# Substitutions in a minibinder against an SCP2 domain-containing protein

Target, an SCP2 domain-containing protein from Hyphomicrobiales: MNQLSELNLDDDFKEAIAADDATRWHLDRKAGLEVWVTLAPAGHEEESFTARLLWQVYPGDLPPSVLFVDPATGRLGVAGAWPTGSGFRPPNDICATWTLEGYLTHPEWKTDPTKRLVIRGNALLLIVRTLQHELDINFAGRCRP

Starting minibinder, 67 residues: DQERLRARFRRRVRRYRRIERDPAGPEVRRLLERLEAEIEALSAEELRQLIFEIRYRIERYLARRRR

Here is the predicted structure of the unmutated complex.
């Protein structure tokens, strides 16, 4: 386990919960390099989703794994825990240049400068804000069980 | 390769110490001292990860000072 990654994430987490837009989220710091974020699409505040963000190195040259979890059980692969919409592929992954799963699906993105995620500022906030934005613009309803 | 990566890591640690007397307290200082003492045993992958992590920490510290 990388102690410097955990210290970097801890500092970024403290900053993230104090950000102006943090009232939109519930952020939960888990053990290791794991953060859960609970959020809702704009205009659909009753449709809450919980994503597990998991880094291998914080920050690394790859983005975190981003998967929706069933908040009651913590299980992955639960269709009803997922939104639908462009980029969301319930119950499996978000295929995007800001998720680890996107790079696992599209290895060519690692070497494509037009696709690579560039980290500017707080790396945790970058991911959370990107996820919030994608929900805001692409949300098409909760995935059915 | 590994020797080049060791030199890069040492440079980043020196820069961090110059710009910050470690506001995170003794945890980061002790970690960096341990890593420097063990530097010959670190793999190239470990060194690359550490170089990225310490560069990030320097950048975050400098950005916070501007606010």

The site combines a helical stretch near the target's N-terminus, including L4, S5, L7, N8 and the acidic D11, D12 and E15, with the segments V57–D61 and G121–A123. The starting binder meets it with E27, L31 and R34 from helix 2, and Q49, F52, E53, Y56, R57, R60 and R64 from helix 3.

All structures and binding effects here are computed, not measured. Each variant is made from the best design so far, called the template, and compared with it.

## Q49R+L50P

The way I see it, Q49R+L50P is a large predicted loss for binding. In the template, Q49 rests against target V57 and L50 just grazes target L4. The variant has no reliable pose, so its contacts cannot be read. Proline lacks a backbone NH and could disrupt helix 3, but its effect is not separated from that of the arginine.

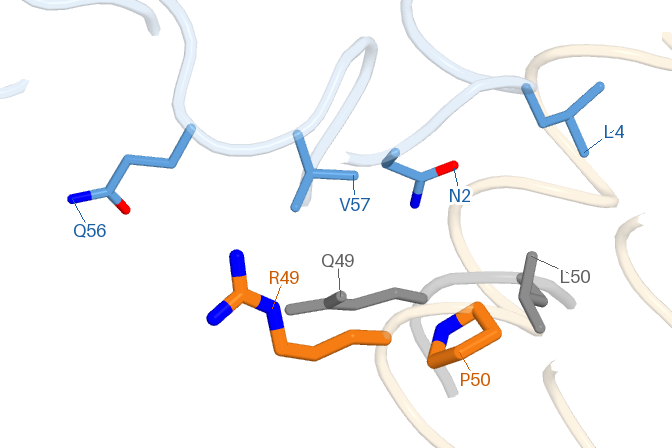
Q49R+L50P laid onto the earlier pose near target L4 and V57, with old side chains gray, new ones orange and target residues blue. Each close-up shows one of several predicted models, with close polar atoms joined by dashes; only those that persist from model to model count as bonds in the text.

## Q49Y+Y56E

Built from the starting design, Q49Y+Y56E is predicted to be a much weaker binder. Y49 keeps the contact with target V57. Y56 had packed among target N8, D12, Y58, P59 and A123, hydrogen bonding to D12 and the backbone of G121 and A123. E56 retains only packing on N8 and P59 and brings a negative charge close to D12. Lost hydrogen bonds and repulsion make Y56E the likelier cause, though it is not isolated.

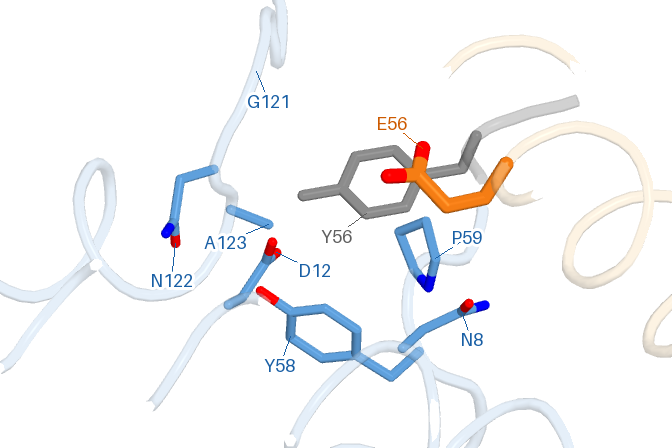
Y56E among target N8, D12, Y58, P59 and G121–A123.

## E53Q

Seemingly, the E53Q variant has a higher predicted affinity than the template. E53, on helix 3, lay against target L4, S5 and V57 and hydrogen bonded to S5 and N8. Q53 keeps the L4 and V57 packing and a bond to S5, drops the N8 bond and adds one to the backbone of target Y58. Binder F52 also picks up target I119.

An amide can donate a hydrogen bond where a carboxylate only accepts, and it removes a negative charge facing an acidic site. Either could explain the gain. E53Q becomes the template.

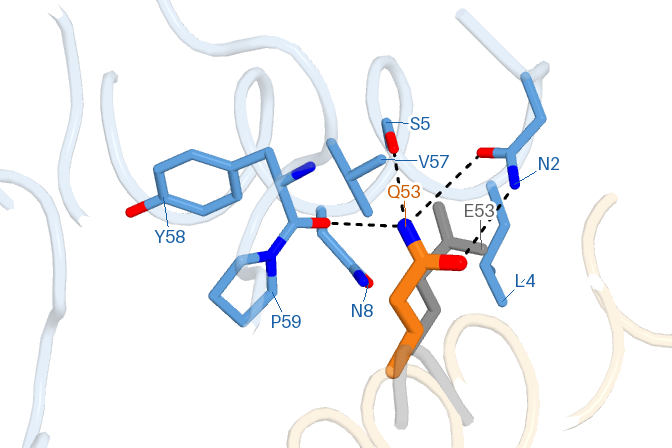
E53Q beside target L4, S5, N8, V57 and Y58.

## R57A+R60K

With R57A+R60K installed, the binder is expected to prove far inferior. R57 hydrogen bonded to target N8 and formed a salt bridge with D11, while A57 only brushes N8. K60 keeps the salt bridge to target E15 and adds D12, but loses the packing R60 had on G121 and N122. Either substitution could be responsible on this evidence.

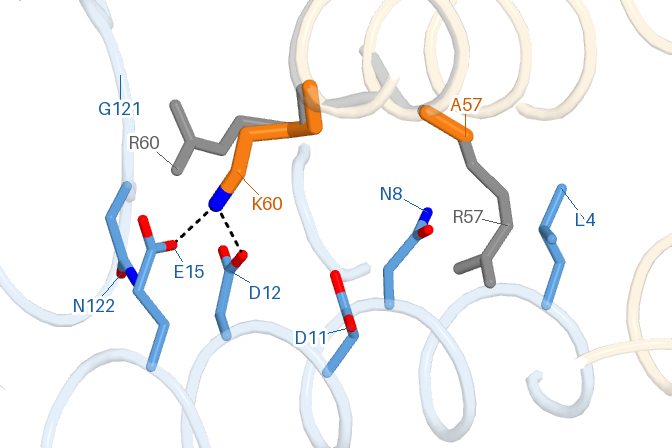
R57A+R60K facing target N8, D11, D12, E15, G121 and N122.

## R57A

To my eye, R57A alone is a non-event for predicted binding. The bonds to target N8 and D11 disappear again, while binder V28 gains packing on target L7 and Y56 on target Y58. Exposed salt bridges often contribute little, because water solvates the separated charges well.

The preceding loss therefore points to R60K, alone or in combination. I infer that position 60 benefits from arginine's broad guanidinium group as well as its charge. The template keeps R57.

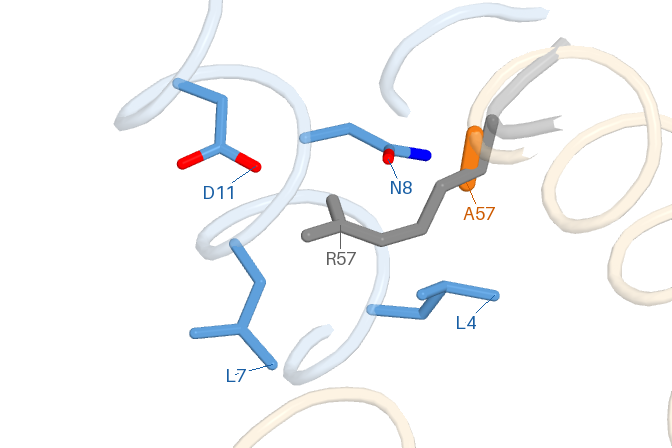
R57A near target L4, L7, N8 and D11.

## Q53N+R64H

Q53N+R64H, made from the E53Q template, is the weaker binder in prediction. N53 is a methylene shorter than glutamine. It still reaches target L4 and S5, but loses V57 and the Y58 backbone. H64, probably mostly uncharged, makes no lasting contact where R64 paired with target D12 and E15. Lost reach and lost charge are both plausible causes.

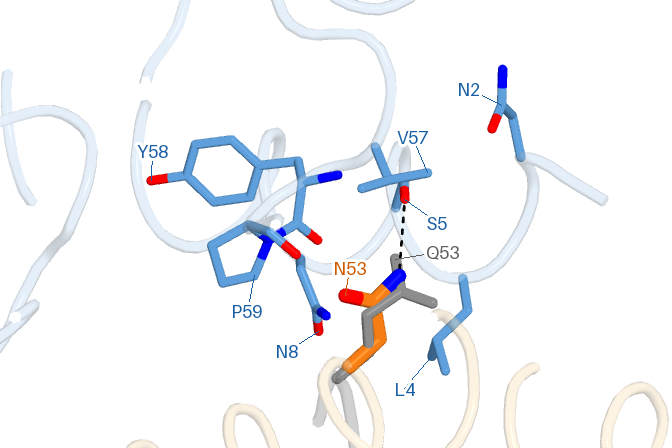
Q53N near target L4, S5, N8, V57 and Y58.

## V28N+R64Y

The computed affinity of V28N+R64Y appears far lower than the template's. On helix 2, V28 only skimmed target L4 and L7. N28 packs on L7, but binder E27 loses its contact there. Y64 abandons the salt bridges to target D12 and E15. A polar amide beside leucine and a neutral ring beside acids both look like poor matches, and I cannot divide the loss between them.

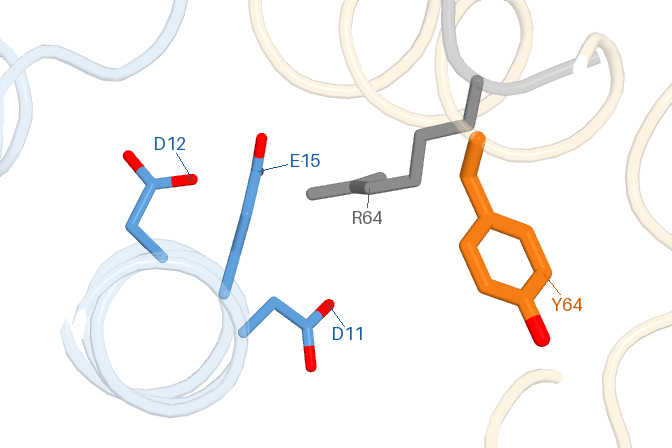
R64Y near target D11, D12 and E15.

## Y56K+R57M

Once Y56K+R57M is in place, the predicted binder is far inferior. K56 touches target P59 and bonds to the I119 backbone, but gives up the tyrosine's bonds to D12, G121 and A123. M57 trades polar bonds to target N8 and D11 for packing on L4 and N8. Since R57A is tolerated, I mainly suspect the missing tyrosine, though methionine may carry its own cost.

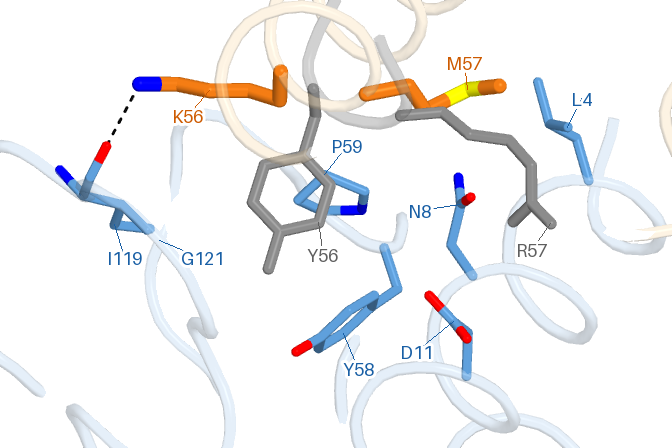
Y56K+R57M near target L4, N8, D11, P59, I119 and G121.

## R60I+R64M

As I read it, R60I+R64M is a large loss for predicted binding. Both arginines, a turn apart on helix 3, formed salt bridges in the target's D12/E15 patch, and R60 also lay against G121 and N122. I60 scarcely reaches D12, and M64 finds no stable partner. Hydrophobic side chains cannot pair with these carboxylates, which probably explains the result, although the individual shares are unknown.

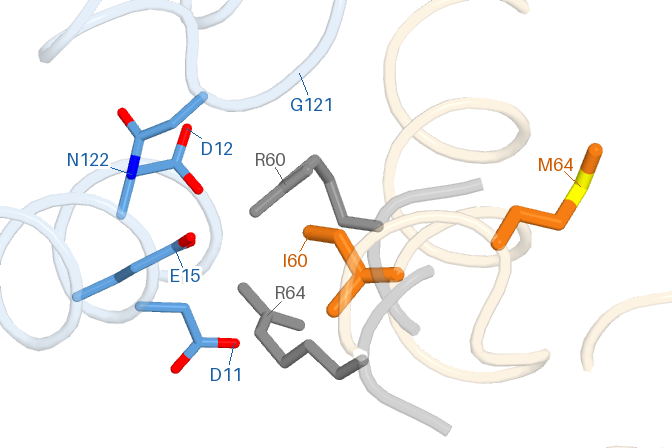
R60I+R64M opposite target D11, D12, E15, G121 and N122.

## Q49M+R57Q

The Q49M+R57Q variant comes from the same template and is modelled as much the weaker binder. M49 lies against target V57 as glutamine did. Q57 replaces the salt bridge to target D11 with a hydrogen bond and loses N8, while binder F52 leaves target I119. These modest changes do not explain so large a drop. The tolerance of R57A casts some suspicion on Q49M, without clearing R57Q.

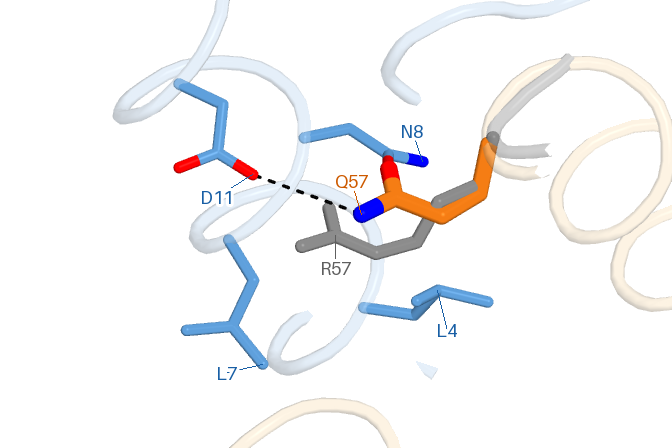
R57Q near target L4, L7, N8 and D11.

## Y56R+R57M

Compared with the template, Y56R+R57M seems to have a far lower predicted affinity. R56 packs on target P59 and I119 and bonds to the I119 backbone, losing the tyrosine's links to D12, G121 and A123. M57 again rests on target L4 and N8, and binder R60 swaps its salt bridge from E15 to D11.

Glutamate, lysine and arginine at 56 all accompany large losses. Each came with a second substitution, but together they suggest that this pocket prefers a ring and hydroxyl to either charge.

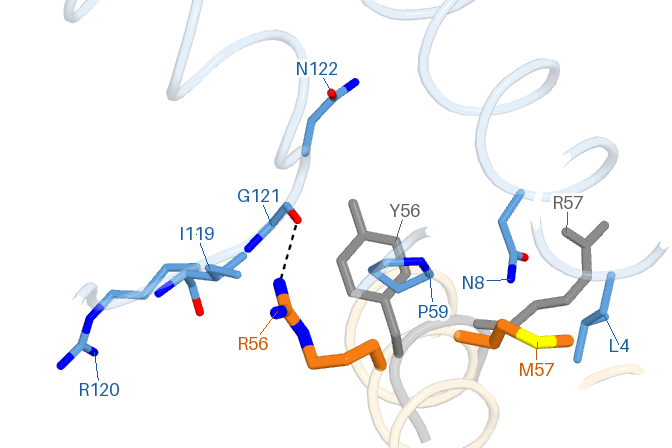
Y56R+R57M near target L4, N8, P59 and I119–N122.

## E27D+F52E

With E27D+F52E installed, the binder should prove roughly equivalent in predicted affinity. The shorter D27 no longer reaches target L7, and E52 loses the phenylalanine's packing on target P59, G60 and I119. Binder Q53 trades its bond to the Y58 backbone for more contact with target S5 and N8. The lost packing may be peripheral, or offset by this rearrangement. The template is unchanged.

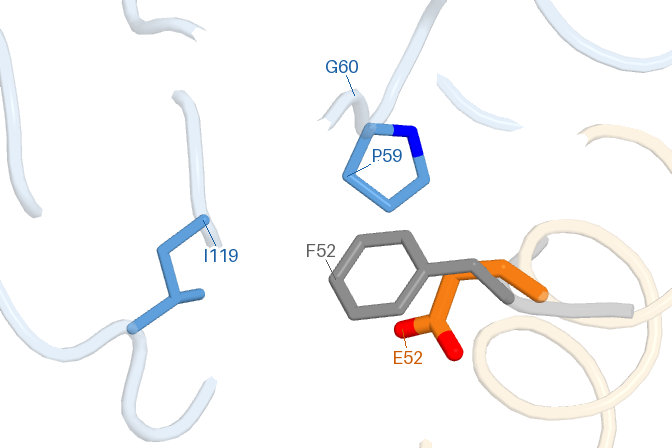
F52E beside target P59, G60 and I119.

## E20V+R55A

My reading is that E20V+R55A is a predicted gain for binding. Neither position, 20 in a loop or 55 on helix 3, holds a steady target contact before or after. The only new contact is binder V28 against target L4, which does little to explain the result. An effect on the binder's own fold is possible, as alanine suits helices, but neither substitution is isolated. Both join E53Q in the template.

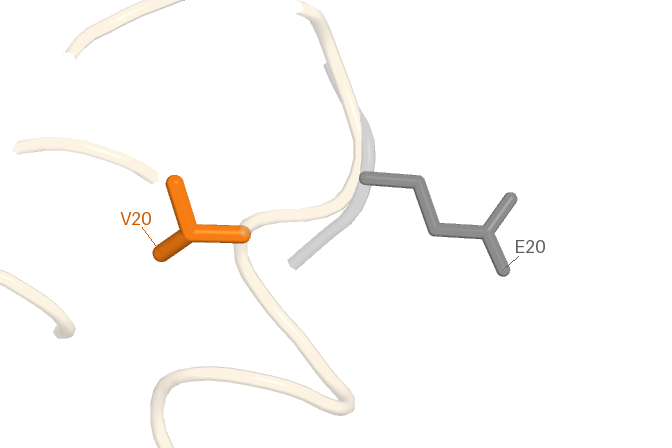
E20V with the old binder laid onto the new pose, and no target residue close enough to draw.

## L42Q+R57A

Built from the new template, L42Q+R57A is predicted to bind neither more strongly nor more weakly. Loop position 42 stays off the target with either side chain. A57 again gives up the bonds to target N8 and D11, while binder Q53 bonds to N8 and R60 pairs with D12. Neighbors may be compensating, as the earlier R57A result also allows. Neither substitution is kept.

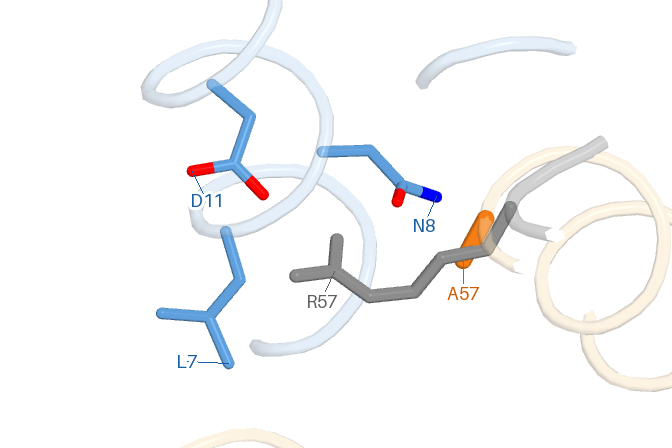
R57A near target L7, N8 and D11.

## D1G

The D1G variant's modelled affinity appears about the same as the template's. Neither aspartate nor glycine at the binder's N-terminus engages the target, and no other contact changes. This charge seems unimportant, and the template keeps D1.

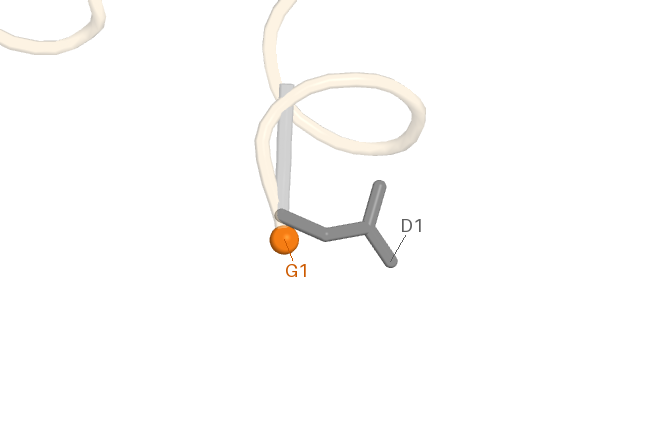
D1G, with no target residue close enough to draw.

## L42D

Carrying L42D, the binder is expected to be inferior. D42, like leucine, makes no steady target contact, but binder E45 now sits near the like-charged target D61, and V28 loses its packing on target L4. Glutamine was tolerated here alongside R57A, so I suspect the added negative charge or a shifted loop more than the loss of leucine. L42 stays.

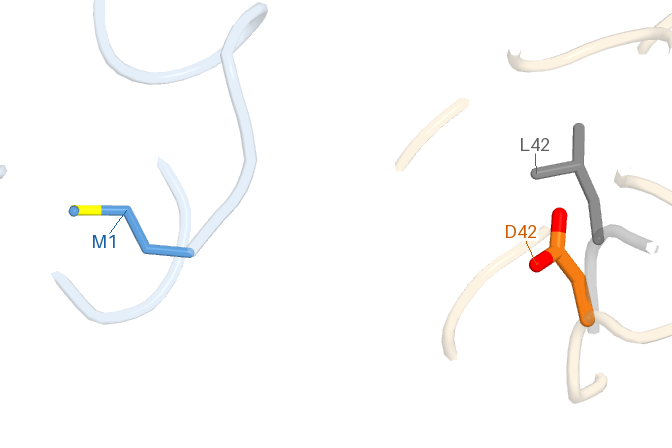
L42D with target M1.

## R11A

As far as I can see, R11A makes little difference to predicted binding. Position 11, on helix 1, has no steady target contact as arginine or alanine. Unlike R60, this arginine has no acidic partner on the target to lose. The substitution is not carried forward.

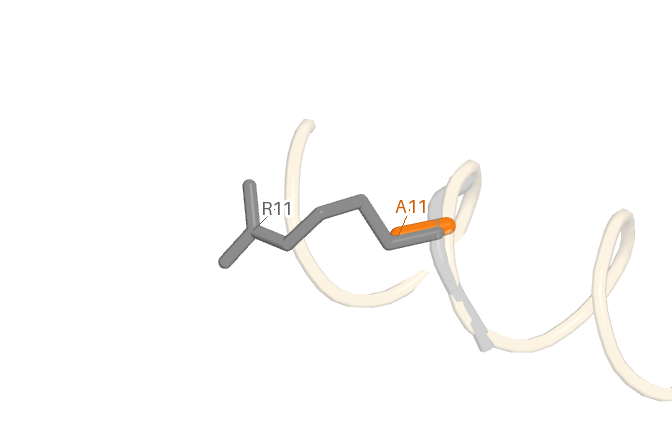
R11A, with no target residue close enough to draw.

## The final design

The best design is E20V+E53Q+R55A: DQERLRARFRRRVRRYRRIVRDPAGPEVRRLLERLEAEIEALSAEELRQLIFQIAYRIERYLARRRR

It is predicted to bind far better than the starting design, with a confidently modelled interface.

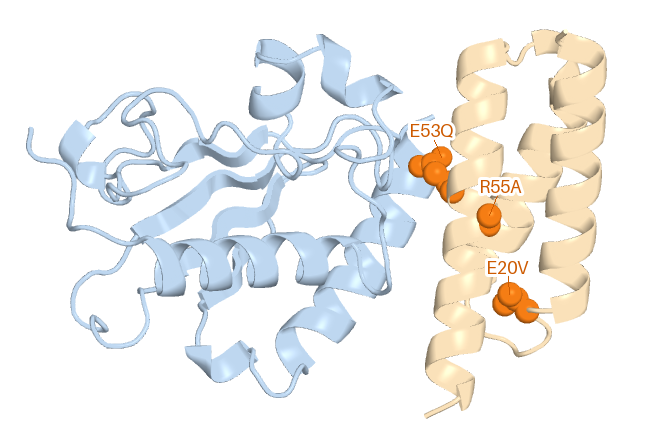
The final complex, with the target pale blue, the binder pale orange and the side chains that differ from the start as orange spheres.

## What this target wants

The predictions favor an interface carried by helix 3. Position 53 does best with glutamine, neutral and long enough to span target L4, S5, V57 and Y58. Position 56 appears to want tyrosine, packing on P59 and bonding to D12 and the G121 and A123 backbone. Position 60 favors arginine, against E15 and G121. Keeping R64 is also prudent, since every variant replacing it fares worse, although R67 takes its place at E15 in the final model.

Binder V28, L31 and L50 provide hydrophobic cover for target L4, with V28 also reaching L7. Q49 is best left against V57, though its replacements are only tested in pairs. Positions 1, 11, 27, 52 and 57 tolerate certain changes, while V20 and A55 together help without touching the target.

The predictions argue against charged residues at 56, hydrophobic replacements at 60 and 64, acids at 42 or 53, and probably proline within helix 3.